# Fitting a minibinder to the surface of a carrier domain

The target, a carrier domain-containing protein from Actinomycetes, presents a site where leucine, isoleucine and phenylalanine side chains lie close to aspartates. The chemical problem is that these groups have opposite needs. Burying hydrocarbon away from water is favorable, while burying a carboxylate is costly unless it receives a polar partner.

Target sequence, which may be one domain of the protein: MANSLSRDRLRSDIAGILGEDPTTISDDENLIDRGLDSIRLLMLTTRWQNDGFDIGFLDLADEPTIAAWAELTR

Starting minibinder, 78 residues long: SKKEAARQLVKELLSVVKEMIGNPSEPEKQIFGIHDKVLNDEKASIRDIKKVLYALRLMGVDPGIWEAAKDEFMRITQ

The two are predicted to dock like this:
């Protein structure tokens, strides 16, 4: 099983944790400006790790954009 | 060395964040553990240490303090 996290799943989960409409978040937008913090990031990474995705908290914190995360999870 | 100077800088910033938070929640304790694991790993690269620096932005540190640390990190490691 290739355990990659789809861009659709990323966008949906990110929007959910931020309380935003997924269509309103630009792919290049810094998610910190949308209210991402370390606890919300930990919640996302824990959820994704529990679902079997190999994705690390520090890897995502580096460049917190949908575009950057899609490249890491591809 | 550049790496050890960078590691010490980011350890100092982490110490500031830990003192600011004081009594961390369980998720915050877990996040501190992630940072400590990298910063105490002799094999960590400058890039790994930089990831911790950038992750500290997300923990409520004063933006001016973070920016000063980031500027110094870049100066050390260029």
């Amino acid at each position: 099983m290739a355990n990659s996290l789809s861009r659709d799943r990323l966008r949906s989960d990110i929007a959910g944790i931020l309380g935003e409409d997924p269509t309103t978040i630009s792919d290049d937008e810094n998610l910190i400006d949308r209210g991402l913090d370390s606890i919300r990031l930990l919640m996302l990474t824990t959820r994704w790790q529990n679902d079997g995705f190999d994705i690390g908290f520090l890897d995502l914190a580096d460049e917190p954009t949908i575009a950057a995360w899609a490249e890491l999870t591809r | 060395s550049k790496k050890e100077a960078a590691r010490q800088l980011v350890k100092e910033l982490l110490s500031v964040v830990k003192e600011m938070i004081g009594n961390p929640s369980e998720p915050e304790k877990q996040i501190f553990g992630i940072h400590d694991k990298v910063l105490n790993d002799e094999k960590a690269s400058i890039r790994d240490i930089k990831k911790v620096l950038y992750a500290l932005r997300l923990m409520g540190v004063d933006p001016g303090i973070w920016e000063a640390a980031k500027d110094e990190f870049m100066r050390i490691t260029q």

All structures and binding effects described here come from computation, with none measured in an experiment. Each variant is made from the best design so far, called the reference, and compared with it. At the start, the binder meets the target through its second and third helices.

## Helix 3 and the acidic edge

As a variant of the starting design, K51H/R57I is predicted to be a much weaker binder. In the reference, binder K51 lies against target L58 and forms a salt bridge with target D59. Binder R57 rests on target I32 and hydrogen-bonds to the backbone of target A61 and D62. Histidine is shorter than lysine and mostly uncharged, and an isoleucine side chain cannot donate hydrogen bonds. Either loss could matter, but the variant has no reliable modelled placement in which to check.

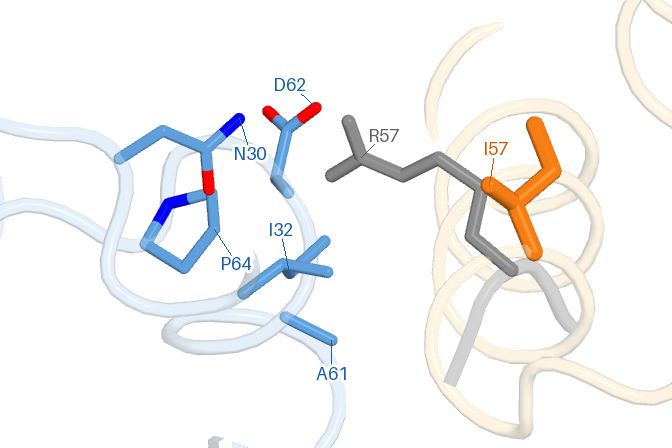
R57I overlaid on the reference pose near target I32, A61 and D62, with the old side chain in gray, the new one in orange and target residues in blue. Each close-up shows one of several predicted models, with close polar atoms joined by dashes; the description keeps to bonds found in a majority of the models.

V52M, also on helix 3, comes with a predicted loss of affinity. Both valine and methionine contact target L58, but elsewhere binder I31 loses touch with target I39. The longer side chain may shift the helices slightly without finding a new partner. Valine stays.

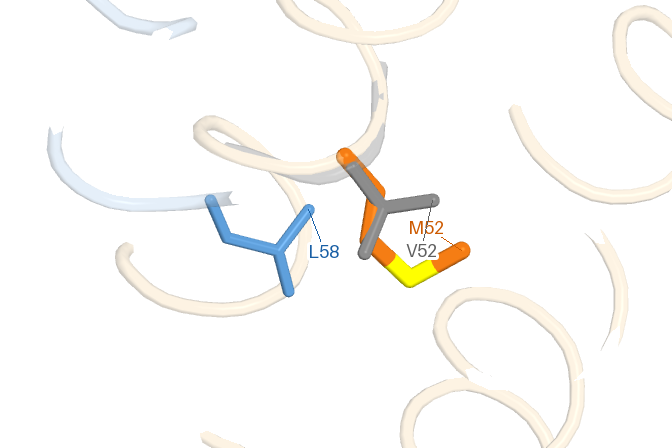
V52M on the binder, beside target L58.

## The hydrophobic patch and its borders

With I31V/I34K, the binder is predicted to hold the target less tightly. In the reference, these helix 2 residues cover a largely nonpolar surface: binder I31 meets target S38, I39, L42 and F57, and binder I34 meets target F57 and L58. Valine offers less hydrocarbon, and lysine brings a charge to oily neighbors. Both are plausible costs, although the modelling gives no dependable complex for this variant.

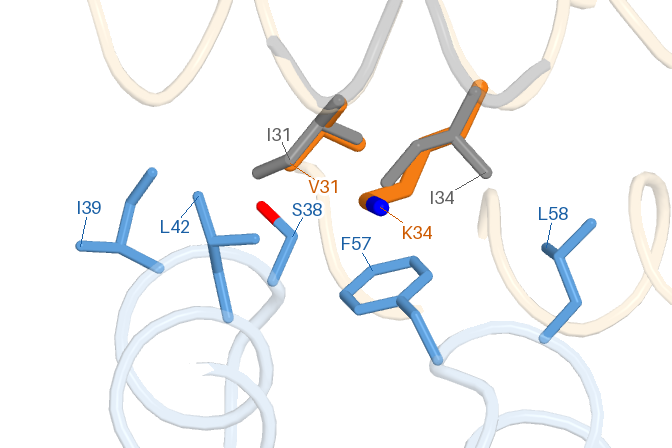
I31V/I34K with target S38, I39, L42, F57 and L58.

For the Y54N/L58F variant, the computed strength of binding grows. Binder Y54 only grazes target A61 and D62, whereas the smaller asparagine hydrogen-bonds to that aspartate. Binder L58 sits among target I32, L36, D37, S38 and A61, with a hydrogen bond between its backbone and that of target S38. Phenylalanine keeps all of this and also reaches target L41 and P64, suggesting a better-filled pocket.

Elsewhere, binder R47 gains a salt bridge to target D62. Binder I31 loses contact with target I39, binder K51 with target L58, and binder R57 its hydrogen bond to the backbone of target A61. The first of these losses also occurs with V52M, so it need not signal a poorer design. Neither replacement can be credited alone, and both enter the new reference.

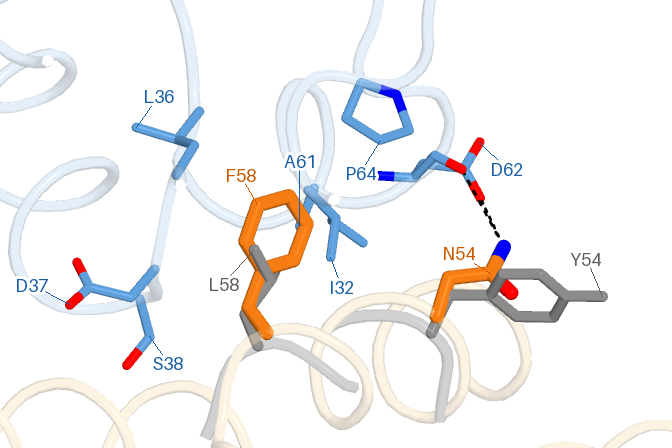
Y54N/L58F with target I32, L36, D37, S38, A61, D62 and P64.

With R57L/F58V, the binder is expected to bind far less avidly, and no credible docking emerges. In the reference, binder R57 leans on target I32 while binder F58 occupies the adjoining pocket. Valine probably leaves much of that space empty, and leucine removes a positive charge near an acidic surface. The two effects cannot be separated.

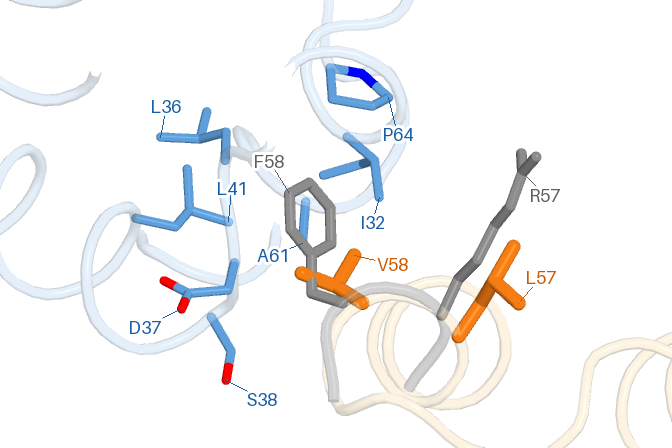
R57L/F58V with target I32, L36, D37, S38, L41, A61 and P64.

H35L, on helix 2, is a predicted improvement on the reference. The histidine only brushes target F57 and L58, and the leucine only brushes target L58, so the contacts do not explain the gain. Leucine favors helices more than histidine does and may suit this nonpolar border better. It is carried forward with Y54N/L58F.

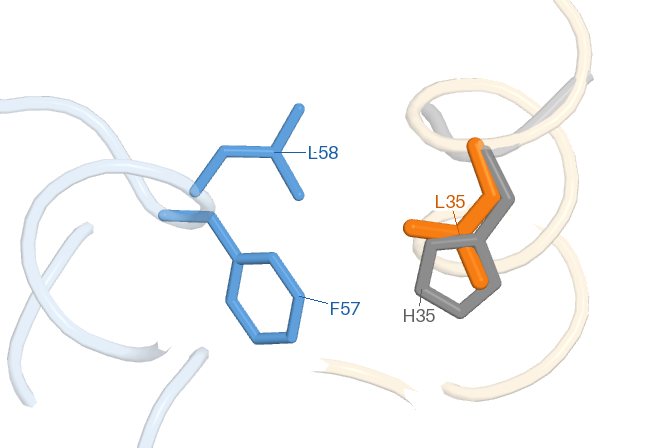
H35L beside target F57 and L58.

## The pocket beside target S38

As a variant of this reference, Q30Y/F58K is a far weaker binder in the prediction. Before the change, binder Q30 lies on target L42, and the ring of binder F58 is surrounded by residues such as target I32, L36 and L41. Lysine would have to shed water to enter that mostly nonpolar space, a likely penalty. The variant cannot be placed with confidence, however, and the bulky tyrosine may also contribute.

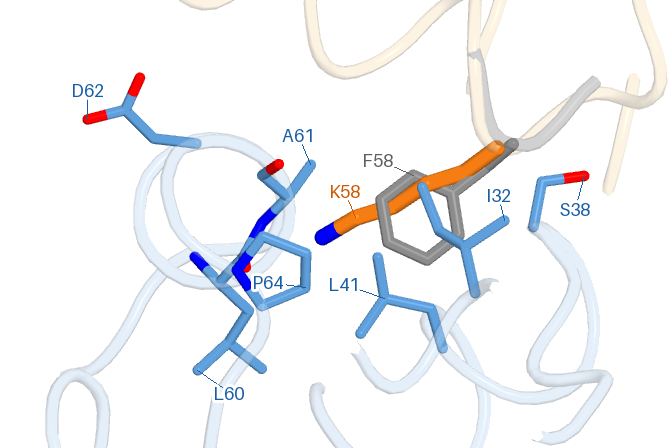
F58K overlaid on the reference pose, among target residues including I32, S38, L41, A61 and P64.

M59L registers as making little predicted difference to affinity. In the loop after helix 3, the methionine scarcely reaches target S38, while leucine settles against it. Binder R57 also picks up hydrogen bonds to the backbone of target A61 and D62. Added contacts do not guarantee a gain, perhaps because exposed hydrogen bonds merely replace those made with water. The reference keeps M59.

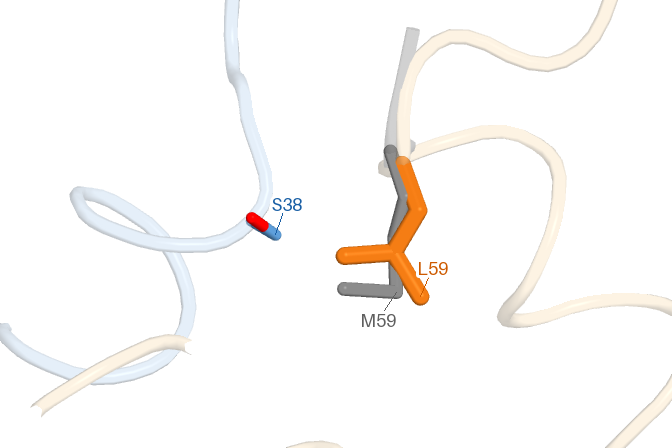
M59L next to target S38.

With K51S/F58K, the modelled binder appears to bind much less tightly, and its position on the target is uncertain. Serine is uncharged and cannot reproduce the salt bridge from binder K51 to target D59. Lysine again replaces the ring that fills the pocket. The poor showing of both F58K variants fits a pocket that disfavors charge, though neither isolates that replacement.

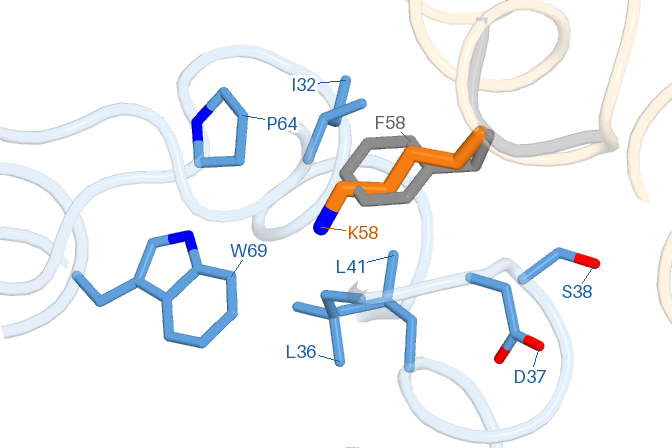
F58K superimposed on the reference pose, with target I32, L36, D37, S38, L41, P64 and W69.

## Around target D59 and D62

For the K51N variant, predicted binding strength shrinks sharply. Binder K51 pairs with target D59 and lies along target D62, whereas asparagine makes only glancing contact with target L58 and D62. Binder N54 also loses its hydrogen bond to the backbone of target D62. This single replacement suggests that the reach and charge of lysine matter, both for its own salt bridge and for positioning its neighbor one helical turn away.

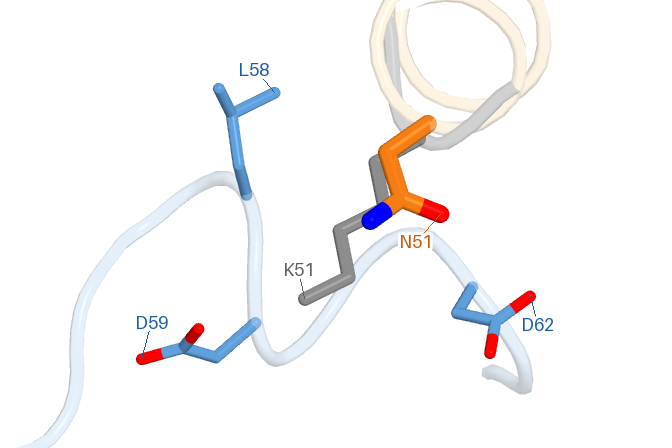
K51N with target L58, D59 and D62.

With N54I, the binder is expected to engage the target much less avidly. In the reference, binder N54 sits against target D62 and hydrogen-bonds to both its side chain and its backbone. Isoleucine keeps the contact but makes neither bond. The likely lesson is that covering a carboxylate with hydrocarbon is a poor substitute for giving it a hydrogen-bond donor.

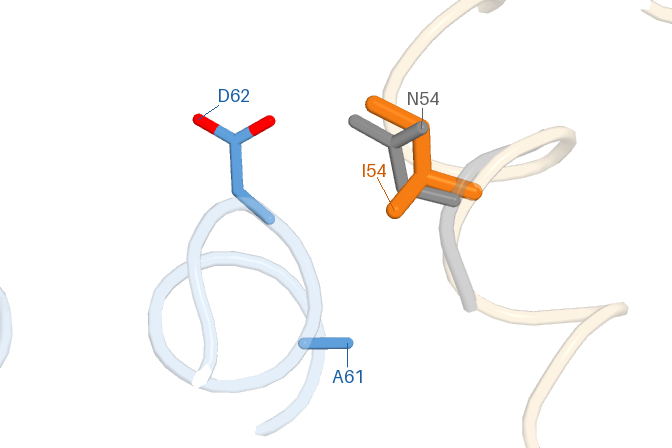
N54I beside target A61 and D62.

## Helix 2, target I39 and their surroundings

E28Y/D62E/T77V is a predicted step down from the reference. At binder position 28, on helix 2, glutamate and tyrosine both rest on target I39. Binder positions 62, in a loop, and 77, on helix 4, have no lasting contact with the target before or after. The contacts leave this decline unexplained.

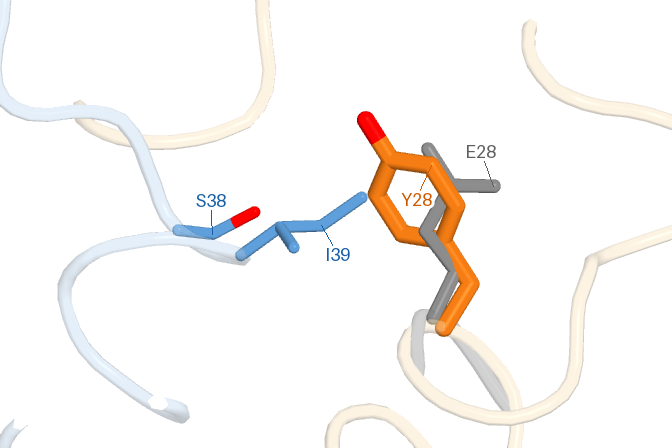
E28Y near target S38 and I39.

As a variant of the reference, E28F/L35Y/R47L is computed to be a much weaker binder. Binder F28 keeps the contact with target I39, and binder Y35 lies more fully on target F57 and L58 than leucine does. Binder L47, however, gives up the salt bridge to target D62, and binder N54 loses its bond to that residue's backbone. These polar losses may outweigh the added packing, although the aromatic replacements could carry costs of their own.

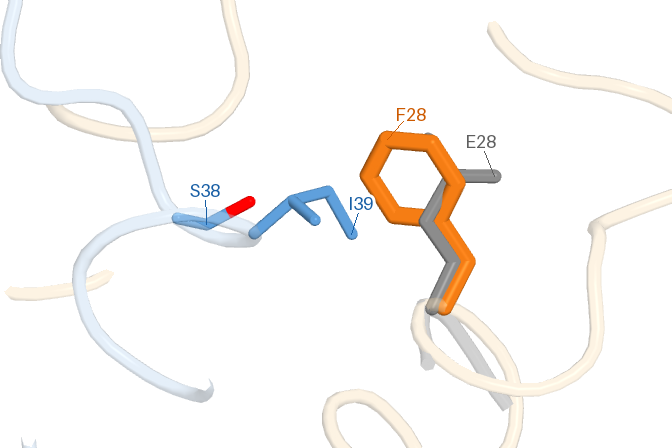
E28F near target S38 and I39.

I31K/A55G is flagged for a large predicted loss of affinity, with no trustworthy bound arrangement. Binder I31 nestles among target S38, L42 and F57, which offer lysine no countercharge. Binder A55 only skims target F57, L58 and A61, but glycine there could loosen helix 3. Either change could account for the result.

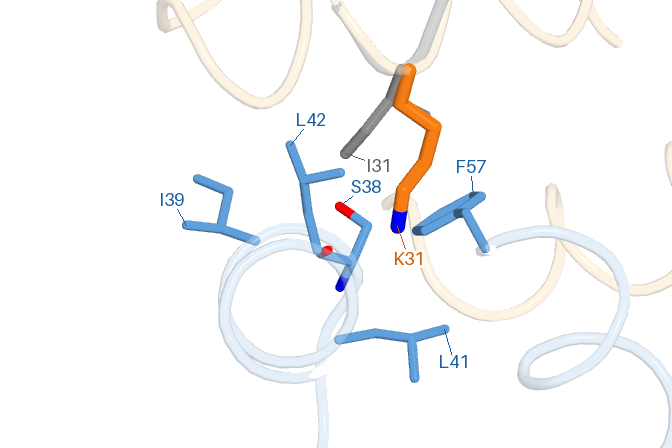
I31K overlaid on the reference pose, with target S38, I39, L41, L42 and F57.

With V16E/M20E/E28Y, the modelled binder appears to grip the target more tightly. Binder positions 16 and 20 lie on helix 1 and make no persistent target contact in either form. Binder Y28 lies on target I39, as the glutamate does. An aromatic ring may suit isoleucine better, yet E28Y is also part of the less favorable E28Y/D62E/T77V. The accompanying replacements therefore seem to matter, in ways the contacts do not reveal. All three are carried into the reference.

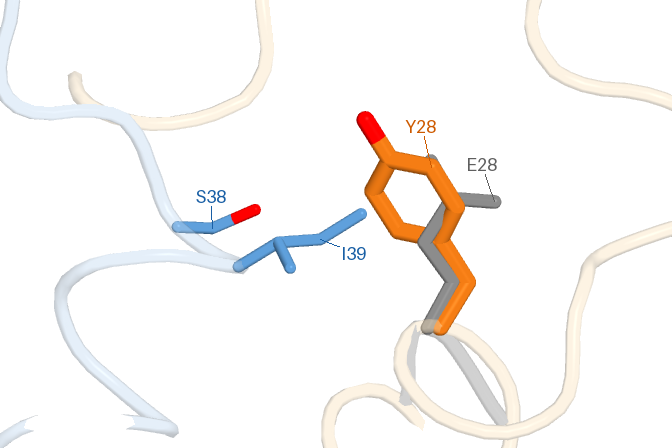
E28Y alongside target S38 and I39.

For the P27V/Y28R/F58I variant, computed binding strength falls steeply, and the binder finds no convincing placement. In the reference, binder P27 and Y28 both cover target I39. Arginine brings a charge to that spot, valine changes the backbone preferences near the start of helix 2, and isoleucine lacks the ring that reaches target L41 and P64. Any of these could contribute, and the reference is retained.

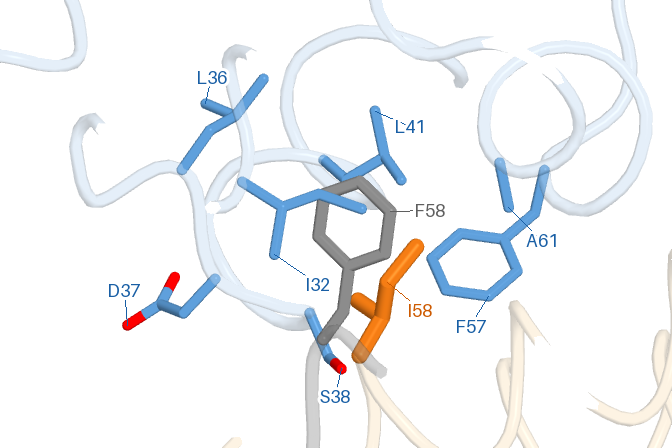
F58I among target I32, L36, D37, S38, L41, F57 and A61.

## The interface as a whole

The best design combines V16E/M20E/E28Y/H35L/Y54N/L58F. It is predicted to bind far better than the starting design, and its interface is modelled with confidence.

Final sequence: SKKEAARQLVKELLSEVKEEIGNPSEPYKQIFGILDKVLNDEKASIRDIKKVLNALRFMGVDPGIWEAAKDEFMRITQ

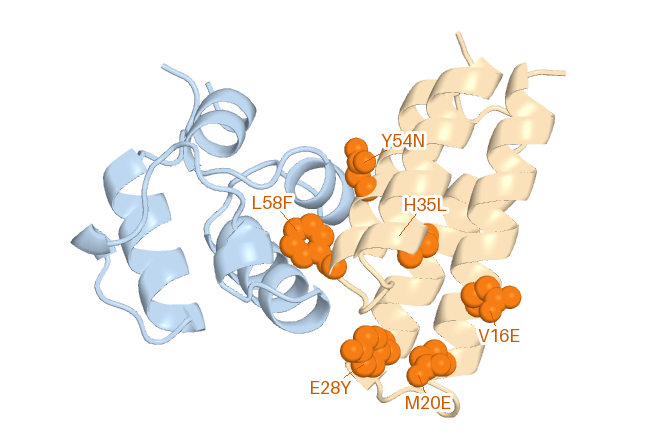
The whole final complex, with the target in pale blue, the binder in pale orange and side chains that differ from the start as orange spheres.

On the nonpolar part of the site, the predictions favor a large hydrophobic side chain at binder position 58, where phenylalanine reaches from target I32 and L36 to L41 and P64. They also favor keeping binder I31 and I34 over target L42, F57 and L58. Variants with smaller or charged residues at these positions fare worse, though always with other replacements present. Binder P27 and Y28 cover target I39, and binder Q30 lies on target L42. Beside target L58, single replacements favor valine over methionine at binder position 52 and leucine over histidine at position 35.

At the acidic edge, the predictions favor a long cation at binder position 51 for target D59 and a compact hydrogen-bond donor at binder position 54 for target D62, each supported by a single replacement. Keeping binder R47 and R57 is a more tentative preference, since neither is changed alone and the R47 salt bridge is not among the final contacts. The changes to avoid, according to these predictions, are those that put charge into the hydrophobic patch, underfill the pocket or deprive the target's aspartates of their polar partners.